Client: My target is the transcriptional repressor NrdR from Spirochaetota: MRCPRCSGLDDKVIESRSLAAGESIRRRRQCLHCGYRFTSYERIEEKQLMVIKSNGRREPFDRSKVQRGIQRAVEKRPIGQSTVDLVISEIEDEAAMKGLPDHEIPAREIGEMILSQLYRIDRVAYIRFASVYRNFSTVEEFVNEIETISEGKQGRNESQREKEPEDRQYELYEDMSSIAAEGLEPPTERI

The starting minibinder is: MSKKEKIKKLFFKYAKLLKLYNQAGNAWHEYYRTGSKEALRRYKETEKEADDLAWELGILQKAYTSEEGDEVLEALMALAAGKSPKKAIKKR

Co-folded model of the target and the binder:
Amino acid sequence: MRCPRCSGLDDKVIESRSLAAGESIRRRRQCLHCGYRFTSYERIEEKQLMVIKSNGRREPFDRSKVQRGIQRAVEKRPIGQSTVDLVISEIEDEAAMKGLPDHEIPAREIGEMILSQLYRIDRVAYIRFASVYRNFSTVEEFVNEIETISEGKQGRNESQREKEPEDRQYELYEDMSSIAAEGLEPPTERI
Amino acid sequence: MSKKEKIKKLFFKYAKLLKLYNQAGNAWHEYYRTGSKEALRRYKETEKEADDLAWELGILQKAYTSEEGDEVLEALMALAAGKSPKKAIKKR
């Protein structure tokens, strides 16, 4: 390694210590040219996990997208931050595993992992997260039929049939920024 | 109350919650695209109604077995995705 004093490239390791449960190694080095002692750190290079979008584009996996989507889904729910952090870590580990050997994973699979975790911890948060990505026209029609039969005809339909925009039916992961943005202040007019 | 009646009651309330969150999302999307303050108001009103129903569901769900609630929710999500409810259920 290049000596910070003389720029020589010849050194010896005089001490090594594992740090962070073996995630990195601290090495004490001595330059063979000038005797200067310095410290270096080394870690295993991790291959970047790539997310394959529905349009075929790839982007780096972004932990903060997962975090924002989960935070939005559990808003006002009795879910502690430690639970959220654990869920995010479990998703990262599972995505890394499923990305092997190519270090690539479809965005839909990440979204399904998030749904699976939310289902386990809070079913209302699960519904909130899923509601952005599902085509509900079929569900709404089915629910209206059930309401008509089950509850008498108070909910007799008055045809509220708003056509769902097709662009709302996309991969779960792709719109996690949109989920995280729901309830924010209005989009500013671009000034 | 029979198992079928309990499942139907839960299904109805979860389906209403899905409908409310979907309507809120539609209103938010309209607001985001157009800047309509009417759409923003609909979003806020619809989300408050959804939050109130979510609170009620939290109480009601404690009166049902988790298995009964899981069956209803999985069936609802499969139908929303255009899938067979039984086909979407994964064992373990």
């Amino acid at each position: 390694m290049r000596c910070p004093r003389c720029s020589g490239l010849d050194d010896k390791v005089i001490e090594s210590r594992s740090l962070a449960a073996g995630e990195s190694i601290r090495r004490r080095r001595q330059c063979l040219h000038c005797g200067y002692r310095f410290t270096s750190y080394e870690r295993i290079e991790e291959k970047q996990l790539m997310v394959i979008k529905s349009n075929g584009r790839r982007e780096p996996f972004d932990r903060s997208k997962v975090q924002r989507g989960i935070q939005r889904a559990v808003e006002k729910r009795p879910i502690g931050q430690s639970t959220v952090d654990l869920v995010i870590s479990e998703i990262e580990d599972e995505a890394a595993m499923k990305g092997l050997p190519d270090h690539e994973i479809p965005a839909r699979e990440i979204g399904e992992m998030i749904l699976s975790q939310l289902y386990r911890i809070d079913r209302v948060a699960y519904i909130r997260f899923a509601s952005v990505y599902r085509n509900f026209s079929t569900v709404e029609e089915f629910v209206n039929e059930i309401e008509t039969i089950s509850e008498g005809k108070q909910g007799r339909n008055e045809s509220q049939r708003e056509k769902e925009p097709e662009d709302r039916q996309y991969e779960l992961y792709e719109d996690m920024s949109s989920i995280a943005a729901e309830g924010l202040e209005p989009p500013t007019e671009r000034i | 109350m029979s198992k079928k009646e309990k499942i139907k009651k839960l299904f109805f309330k979860y389906a209403k919650l899905l409908k409310l969150y979907n309507q809120a999302g539609n209103a938010w999307h309209e607001y985001y695209r157009t800047g309509s303050k009417e759409a923003l108001r609909r979003y806020k009103e619809t989300e408050k109604e959804a939050d109130d129903l979510a609170w009620e569901l939290g109480i009601l769900q404690k009166a049902y077995t988790s298995e009964e609630g899981d069956e209803v929710l999985e069936a609802l999500m499969a139908l929303a995705a255009g899938k067979s409810p039984k086909k979407a259920i994964k064992k373990r």

What does the site look like?

Consultant: The binder's first and third helices cover a hydrophobic target patch that includes Val124, Ile127, Phe136 and Phe142. Its second helix faces the target's basic Arg72, Lys76 and Arg128. All structures and binding effects here are predictions, so experiments might show something different.

Client: What's the verdict on Asn22→Asp in the binder's first helix?

Consultant: Unfavorable: weaker binding is predicted. Asn22 rests against target Phe136, and with aspartate the binder finds no reliable placement. A charge may be harder to bury there than a neutral amide. The start remains the working design.

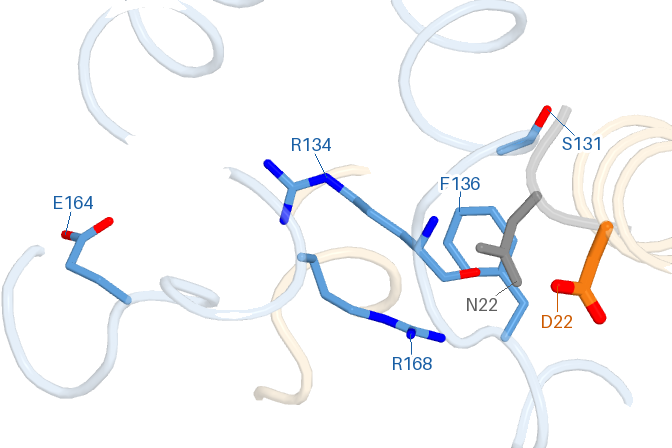
Asn22→Asp near target Ser131, Arg134 and Phe136, with the old side chain gray, the new one orange and target residues blue. Only one of the repeated predictions is pictured each time, with dashes for its possible hydrogen bonds; the text follows the consensus of the predictions, so the two can differ.

Client: Which binds more tightly, the working design or one with Glu47→Asp and Ala54→Gly in the second helix?

Consultant: The new one, by a large predicted margin, so both mutations carry forward. Glu47 forms salt bridges with target Arg72 and Arg128, while the shorter aspartate keeps only Arg128. Ala54 grazes target Arg77 and Val124, whereas glycine's backbone hydrogen-bonds to Arg77. Losing the methyl may allow a closer approach, but neither mutation is tested alone.

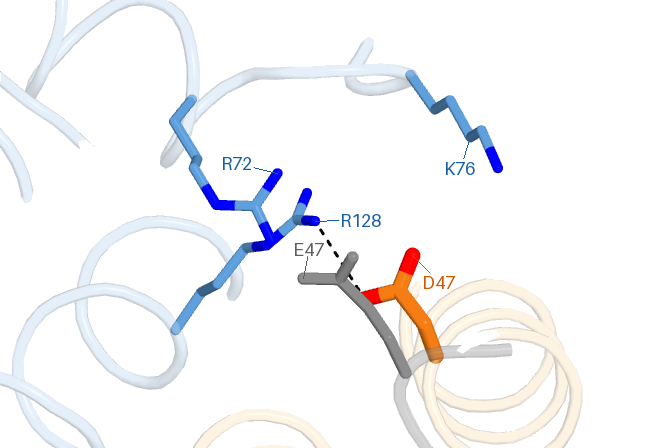
Glu47→Asp with target Arg72, Lys76 and Arg128.

Client: Do Phe11→Leu and Tyr21→His in the first helix make the binder stick better?

Consultant: No, predicted binding is far worse. Tyr21 lies against target Arg128, Phe11 brushes target Ile146, and the variant has no dependable pose. The smaller side chains may lose important packing, though either could be responsible.

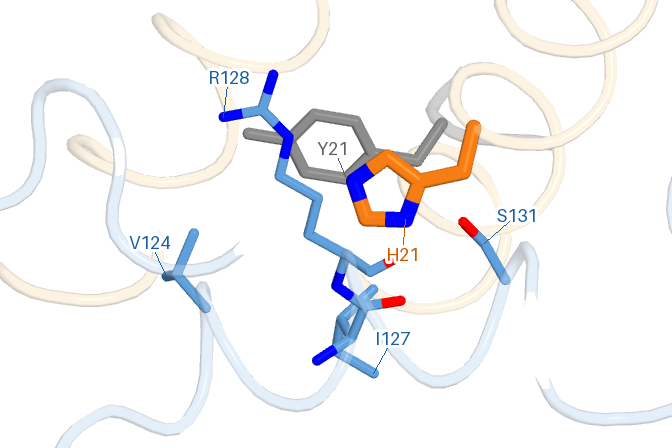
Tyr21→His, overlaid on the earlier pose, with target Val124, Ile127 and Arg128.

Client: Might Asp47→Glu with Gly69→Gln bind more poorly?

Consultant: No, it is expected to bind better, and becomes the working design. Restored Glu47 reaches target Arg72 as well as Arg128. In the third helix, Gly69 only skims target Tyr119 and Arg123, while glutamine packs against Arg123 and hydrogen-bonds to it. Extra reach could help at either position.

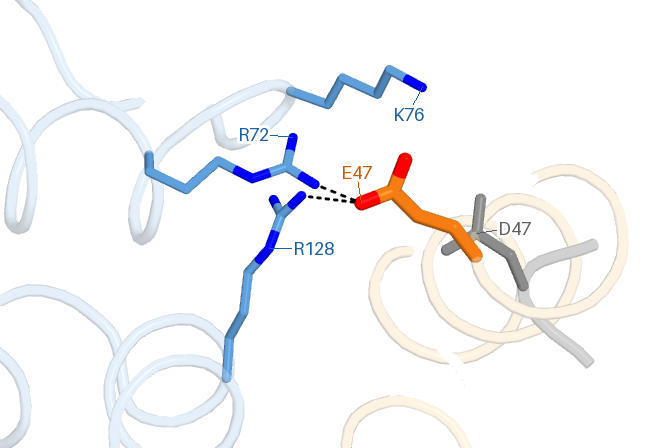
Asp47→Glu with target Arg72, Lys76 and Arg128.

Client: What would you anticipate from Lys19→Phe and Ala81→Lys?

Consultant: Essentially no change in predicted binding, so neither is kept. Lys19, in the first helix, meets target Val139, Glu140 and Val143; phenylalanine retains only Glu140. Binder position 81, in the third helix, makes only glancing contact with either side chain.

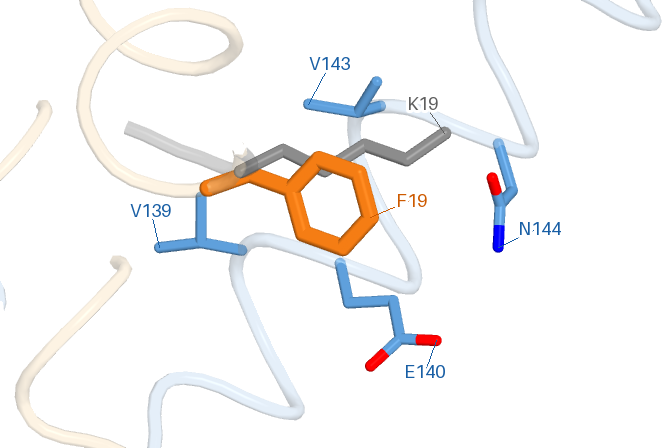
Lys19→Phe with target Val139, Glu140 and Val143.

Client: What's the verdict on Tyr14→Arg with Ala80→Glu?

Consultant: Very unfavorable: much weaker predicted binding, with no convincing pose. Tyr14 in the first helix covers target Ile127, and Ala80 in the third just reaches target Asn135. New charges beside the hydrophobic patch may be costly, but their effects can't be separated.

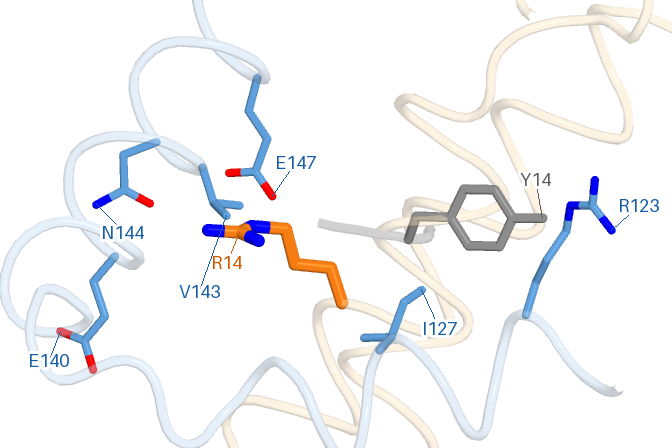
Tyr14→Arg, overlaid on the earlier pose, with target Arg123, Ile127 and Val143.

Client: Compare Leu17→His plus Tyr32→Trp, both in the first helix, with the working design. Which binds more tightly?

Consultant: The working design is predicted to. Leu17 sits on target Val124 and Ile127; histidine gives up Ile127 and hydrogen-bonds to target Arg128. Trp32 lies along target Glu185, Pro186 and Pro187, where tyrosine has no lasting contact. However, the binder shifts, and its Tyr43 and Glu47 lose target Arg72, which may help outweigh the gains.

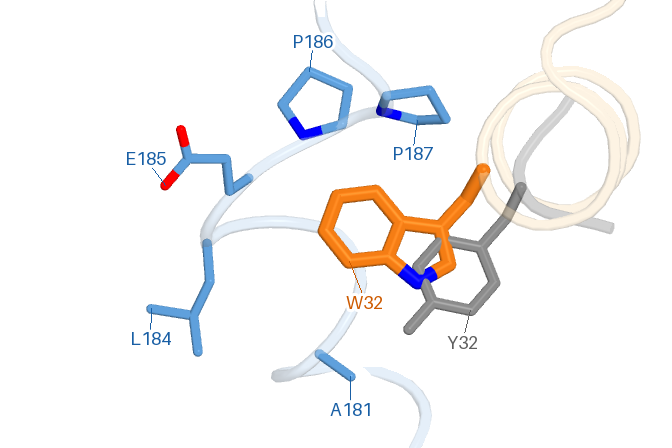
Tyr32→Trp with target Glu185, Pro186 and Pro187, the old binder overlaid on the new pose.

Client: Do Leu17→Phe and Leu40→Glu improve binding?

Consultant: No, modelled binding is far worse. Phe17 keeps target Val124 and Ile127 and adds Arg128, but the binder moves. Its Tyr43 loses target Arg72, and its Glu47 trades target Arg72 and Arg128 for Lys76. Binder position 40, in the second helix, has no stable contact either way, so I suspect the ring's bulk.

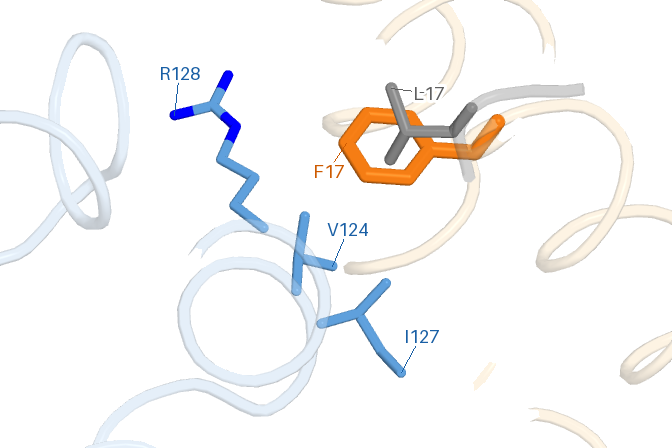
Leu17→Phe with target Val124, Ile127 and Arg128.

Client: Might Ala15→Ser with Leu17→Phe bind more poorly?

Consultant: Yes, much poorer binding is expected. Serine loses Ala15's light contact with target Phe142 and Val143. Phe17 again reaches target Arg128, the pose shifts, and binder Tyr43 and Glu47 lose their arginine partners.

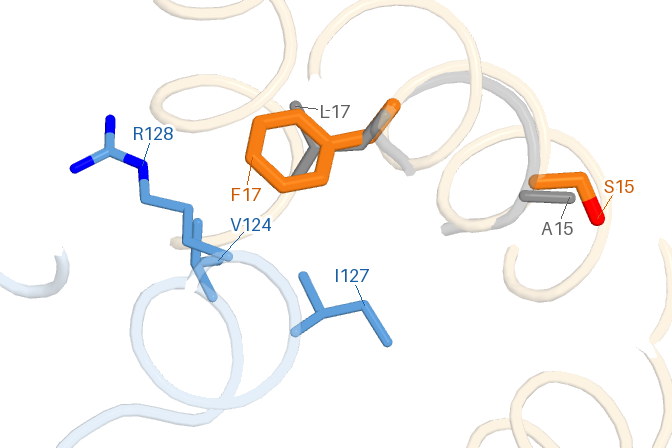
Leu17→Phe and Ala15→Ser with target Val124, Ile127 and Arg128, the old binder overlaid on the new pose.

Client: What would you anticipate from Leu17→Phe with Met77→Ile?

Consultant: A large decline in predicted binding. Met77, in the third helix, packs against target Tyr126 and Ala130, which the shorter, branched isoleucine only grazes. Phe17 adds target Arg128 as before, and the displaced binder loses its bonds to target Arg72. Phenylalanine is the common thread in these designs, though it never appears alone.

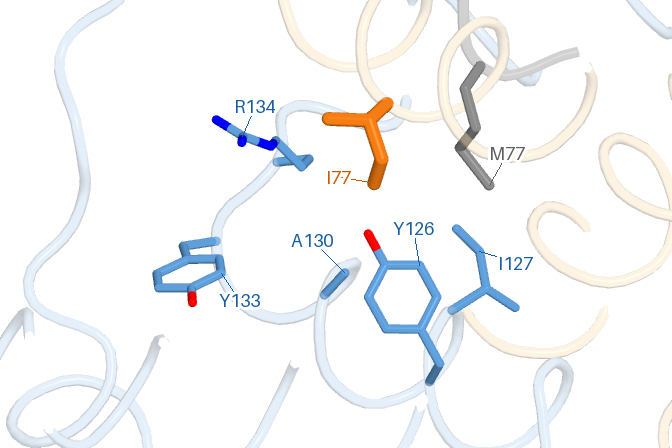
Met77→Ile with target Tyr126, Ile127 and Ala130.

Client: What's the verdict on Trp28→Phe and Asp51→Ser?

Consultant: Indifferent: no real change is predicted, and the working design stands. In the first helix, Phe28 settles against target Ile179 and Glu182, a stretch tryptophan only brushes. In the second, serine loses Asp51's salt bridge to target Lys76. Binder Glu47 switches from target Arg72 to that lysine, perhaps compensating.

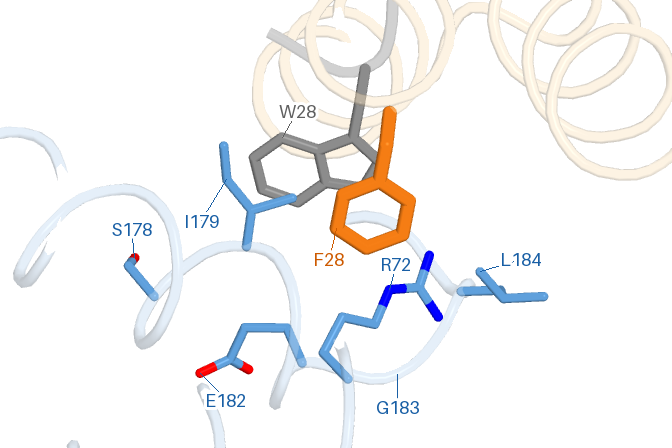
Trp28→Phe with target Ile179, Glu182 and Gly183.

Client: Which binds more tightly, Leu40→Glu alone or the working design?

Consultant: Neither; their predicted binding is equivalent, so leucine stays. The pose shifts, but neither side chain holds a target contact. This supports Phe17 as the cause of the earlier decline when the two mutations are paired.

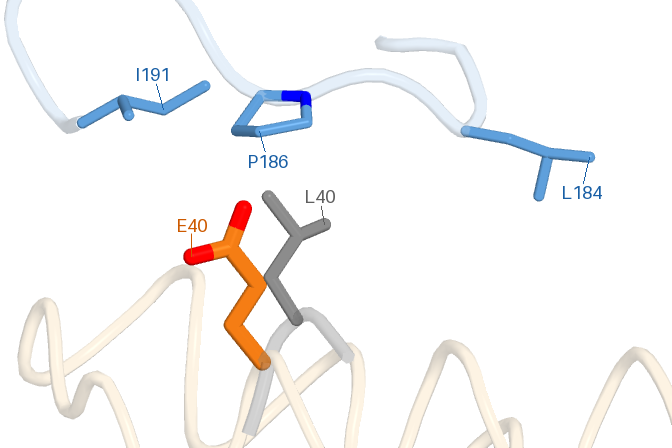
Leu40→Glu with target Leu184, Pro186 and Ile191.

Client: Do His29→Glu and Tyr32→Ile make the binder stick better?

Consultant: No, computed binding stays roughly level, and neither is kept. Late in the first helix, position 29 has no stable target contact before or after, and Ile32 gains only a light touch on target Pro186. The pose shifts and binder Lys16 gains a salt bridge to target Glu147, without evident benefit.

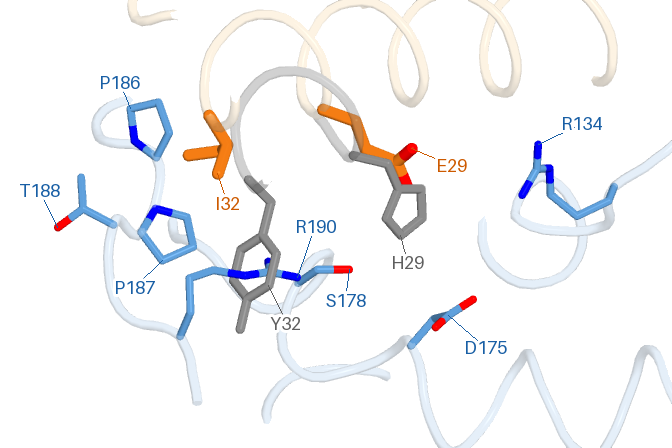
His29→Glu and Tyr32→Ile with target Arg134, Pro186 and Pro187.

Client: Might Lys19→Val bind more poorly?

Consultant: No, better binding is expected, and this becomes the working design. Valine keeps lysine's packing against target Val139 and Glu140. It gives up target Val143, which binder Phe12 picks up as the pose adjusts. A compact nonpolar side chain may let the helix seat more snugly.

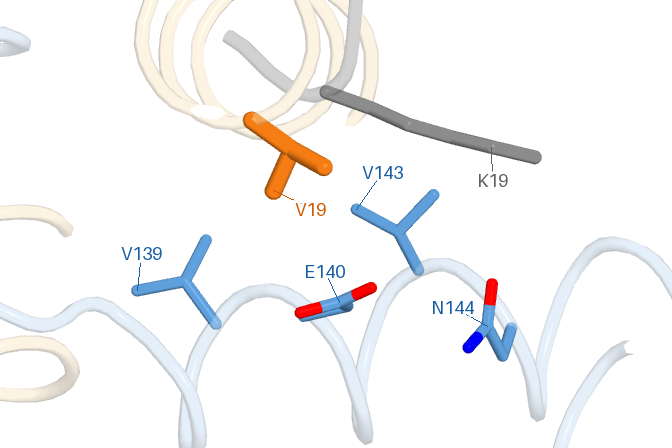
Lys19→Val with target Val139, Glu140 and Val143.

Client: What would you anticipate from Leu18→Glu with Gln69→Asn?

Consultant: A steep decline in predicted binding. Leu18, in the first helix, nestles among target Ile127, Ser131, Phe136 and Val139. In a shifted pose, glutamate keeps Ser131 and forms a salt bridge with target Arg134, but loses the hydrophobic partners. Asn69 packs against target Arg123, which Gln69 now only grazes. Losing leucine's packing seems the likelier cause, though it isn't isolated.

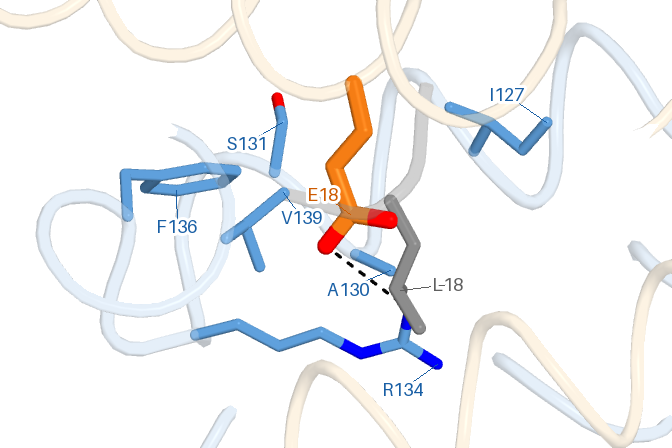
Leu18→Glu with target Ile127, Ser131, Arg134, Phe136 and Val139.

Client: What's the verdict on Ser66→Asp in the third helix?

Consultant: Indifferent: predicted binding is about the same, so serine stays. Its hydrogen bond to target Arg123 becomes a salt bridge, and the pose shifts. Binder Asp70 already pairs with that arginine, so another acid may add little.

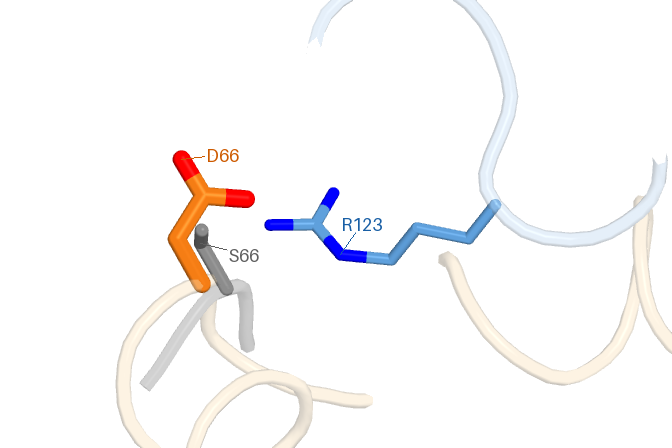
Ser66→Asp with target Arg123.

Client: Which binds more tightly, Val19→Arg with Trp28→Tyr or the working design?

Consultant: The working design, according to the predictions. Arg19 keeps target Val139 but loses Glu140, forming no salt bridge despite the opposite charges. Binder position 28 trades target Ile179 for Ala181, and binder Ala15 leaves target Phe142 as the pose shifts. Either mutation could be disturbing the fit.

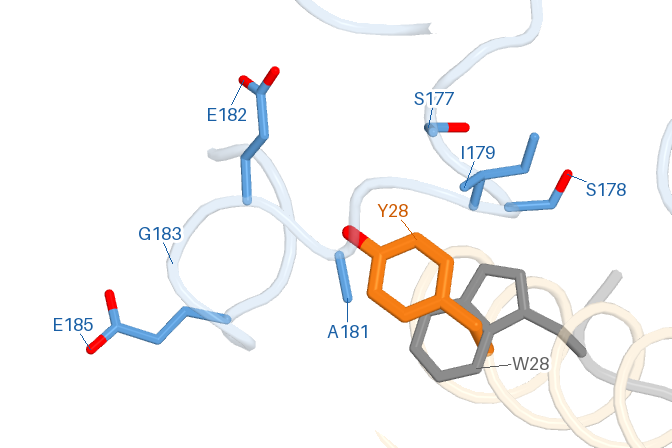
Trp28→Tyr with target Ile179, Ala181 and Glu182.

Client: Which design is best overall?

Consultant: The one carrying Lys19→Val, Ala54→Gly and Gly69→Gln, with Glu47 restored. It is predicted to bind far better than the start, with a confidently modelled interface: MSKKEKIKKLFFKYAKLLVLYNQAGNAWHEYYRTGSKEALRRYKETEKEADDLGWELGILQKAYTSEEQDEVLEALMALAAGKSPKKAIKKR

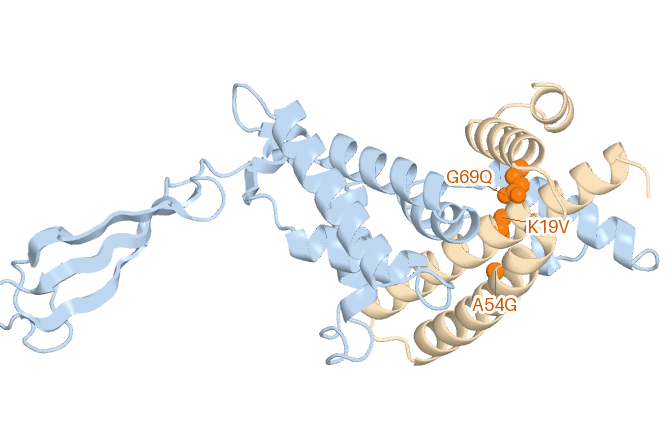
The final complex, with the target pale blue, the binder pale orange and side chains that differ from the start as orange spheres.

Client: So what does this target want from a binder?

Consultant: The predictions favor a nonpolar, closely fitted first helix: Leu17 on target Val124 and Ile127, Leu18 among target Ile127, Phe136 and Val139, and a compact Val19 beside target Val139. They prefer neutral Asn22, which in the final design hydrogen-bonds to the backbone of target Ser131 and Arg134. Binder aromatics Phe11, Tyr14 and Tyr21 look worth keeping, though that evidence comes from paired mutations.

Around that core, the favored design meets the target's basic residues with polar partners. Binder Glu47 spans target Arg72 and Arg128, binder Gly54 offers its backbone to target Arg77, and binder Ser66 and Asp70 engage target Arg123. Binder positions 29, 40 and 81 appear tolerant.

The predictions argue against rings at binder position 17 and new charges at 18 or 22, and more tentatively against charges at 14, 19 or 80. An added salt bridge or hydrogen bond does not by itself improve predicted binding, especially when hydrophobic packing is lost along the way.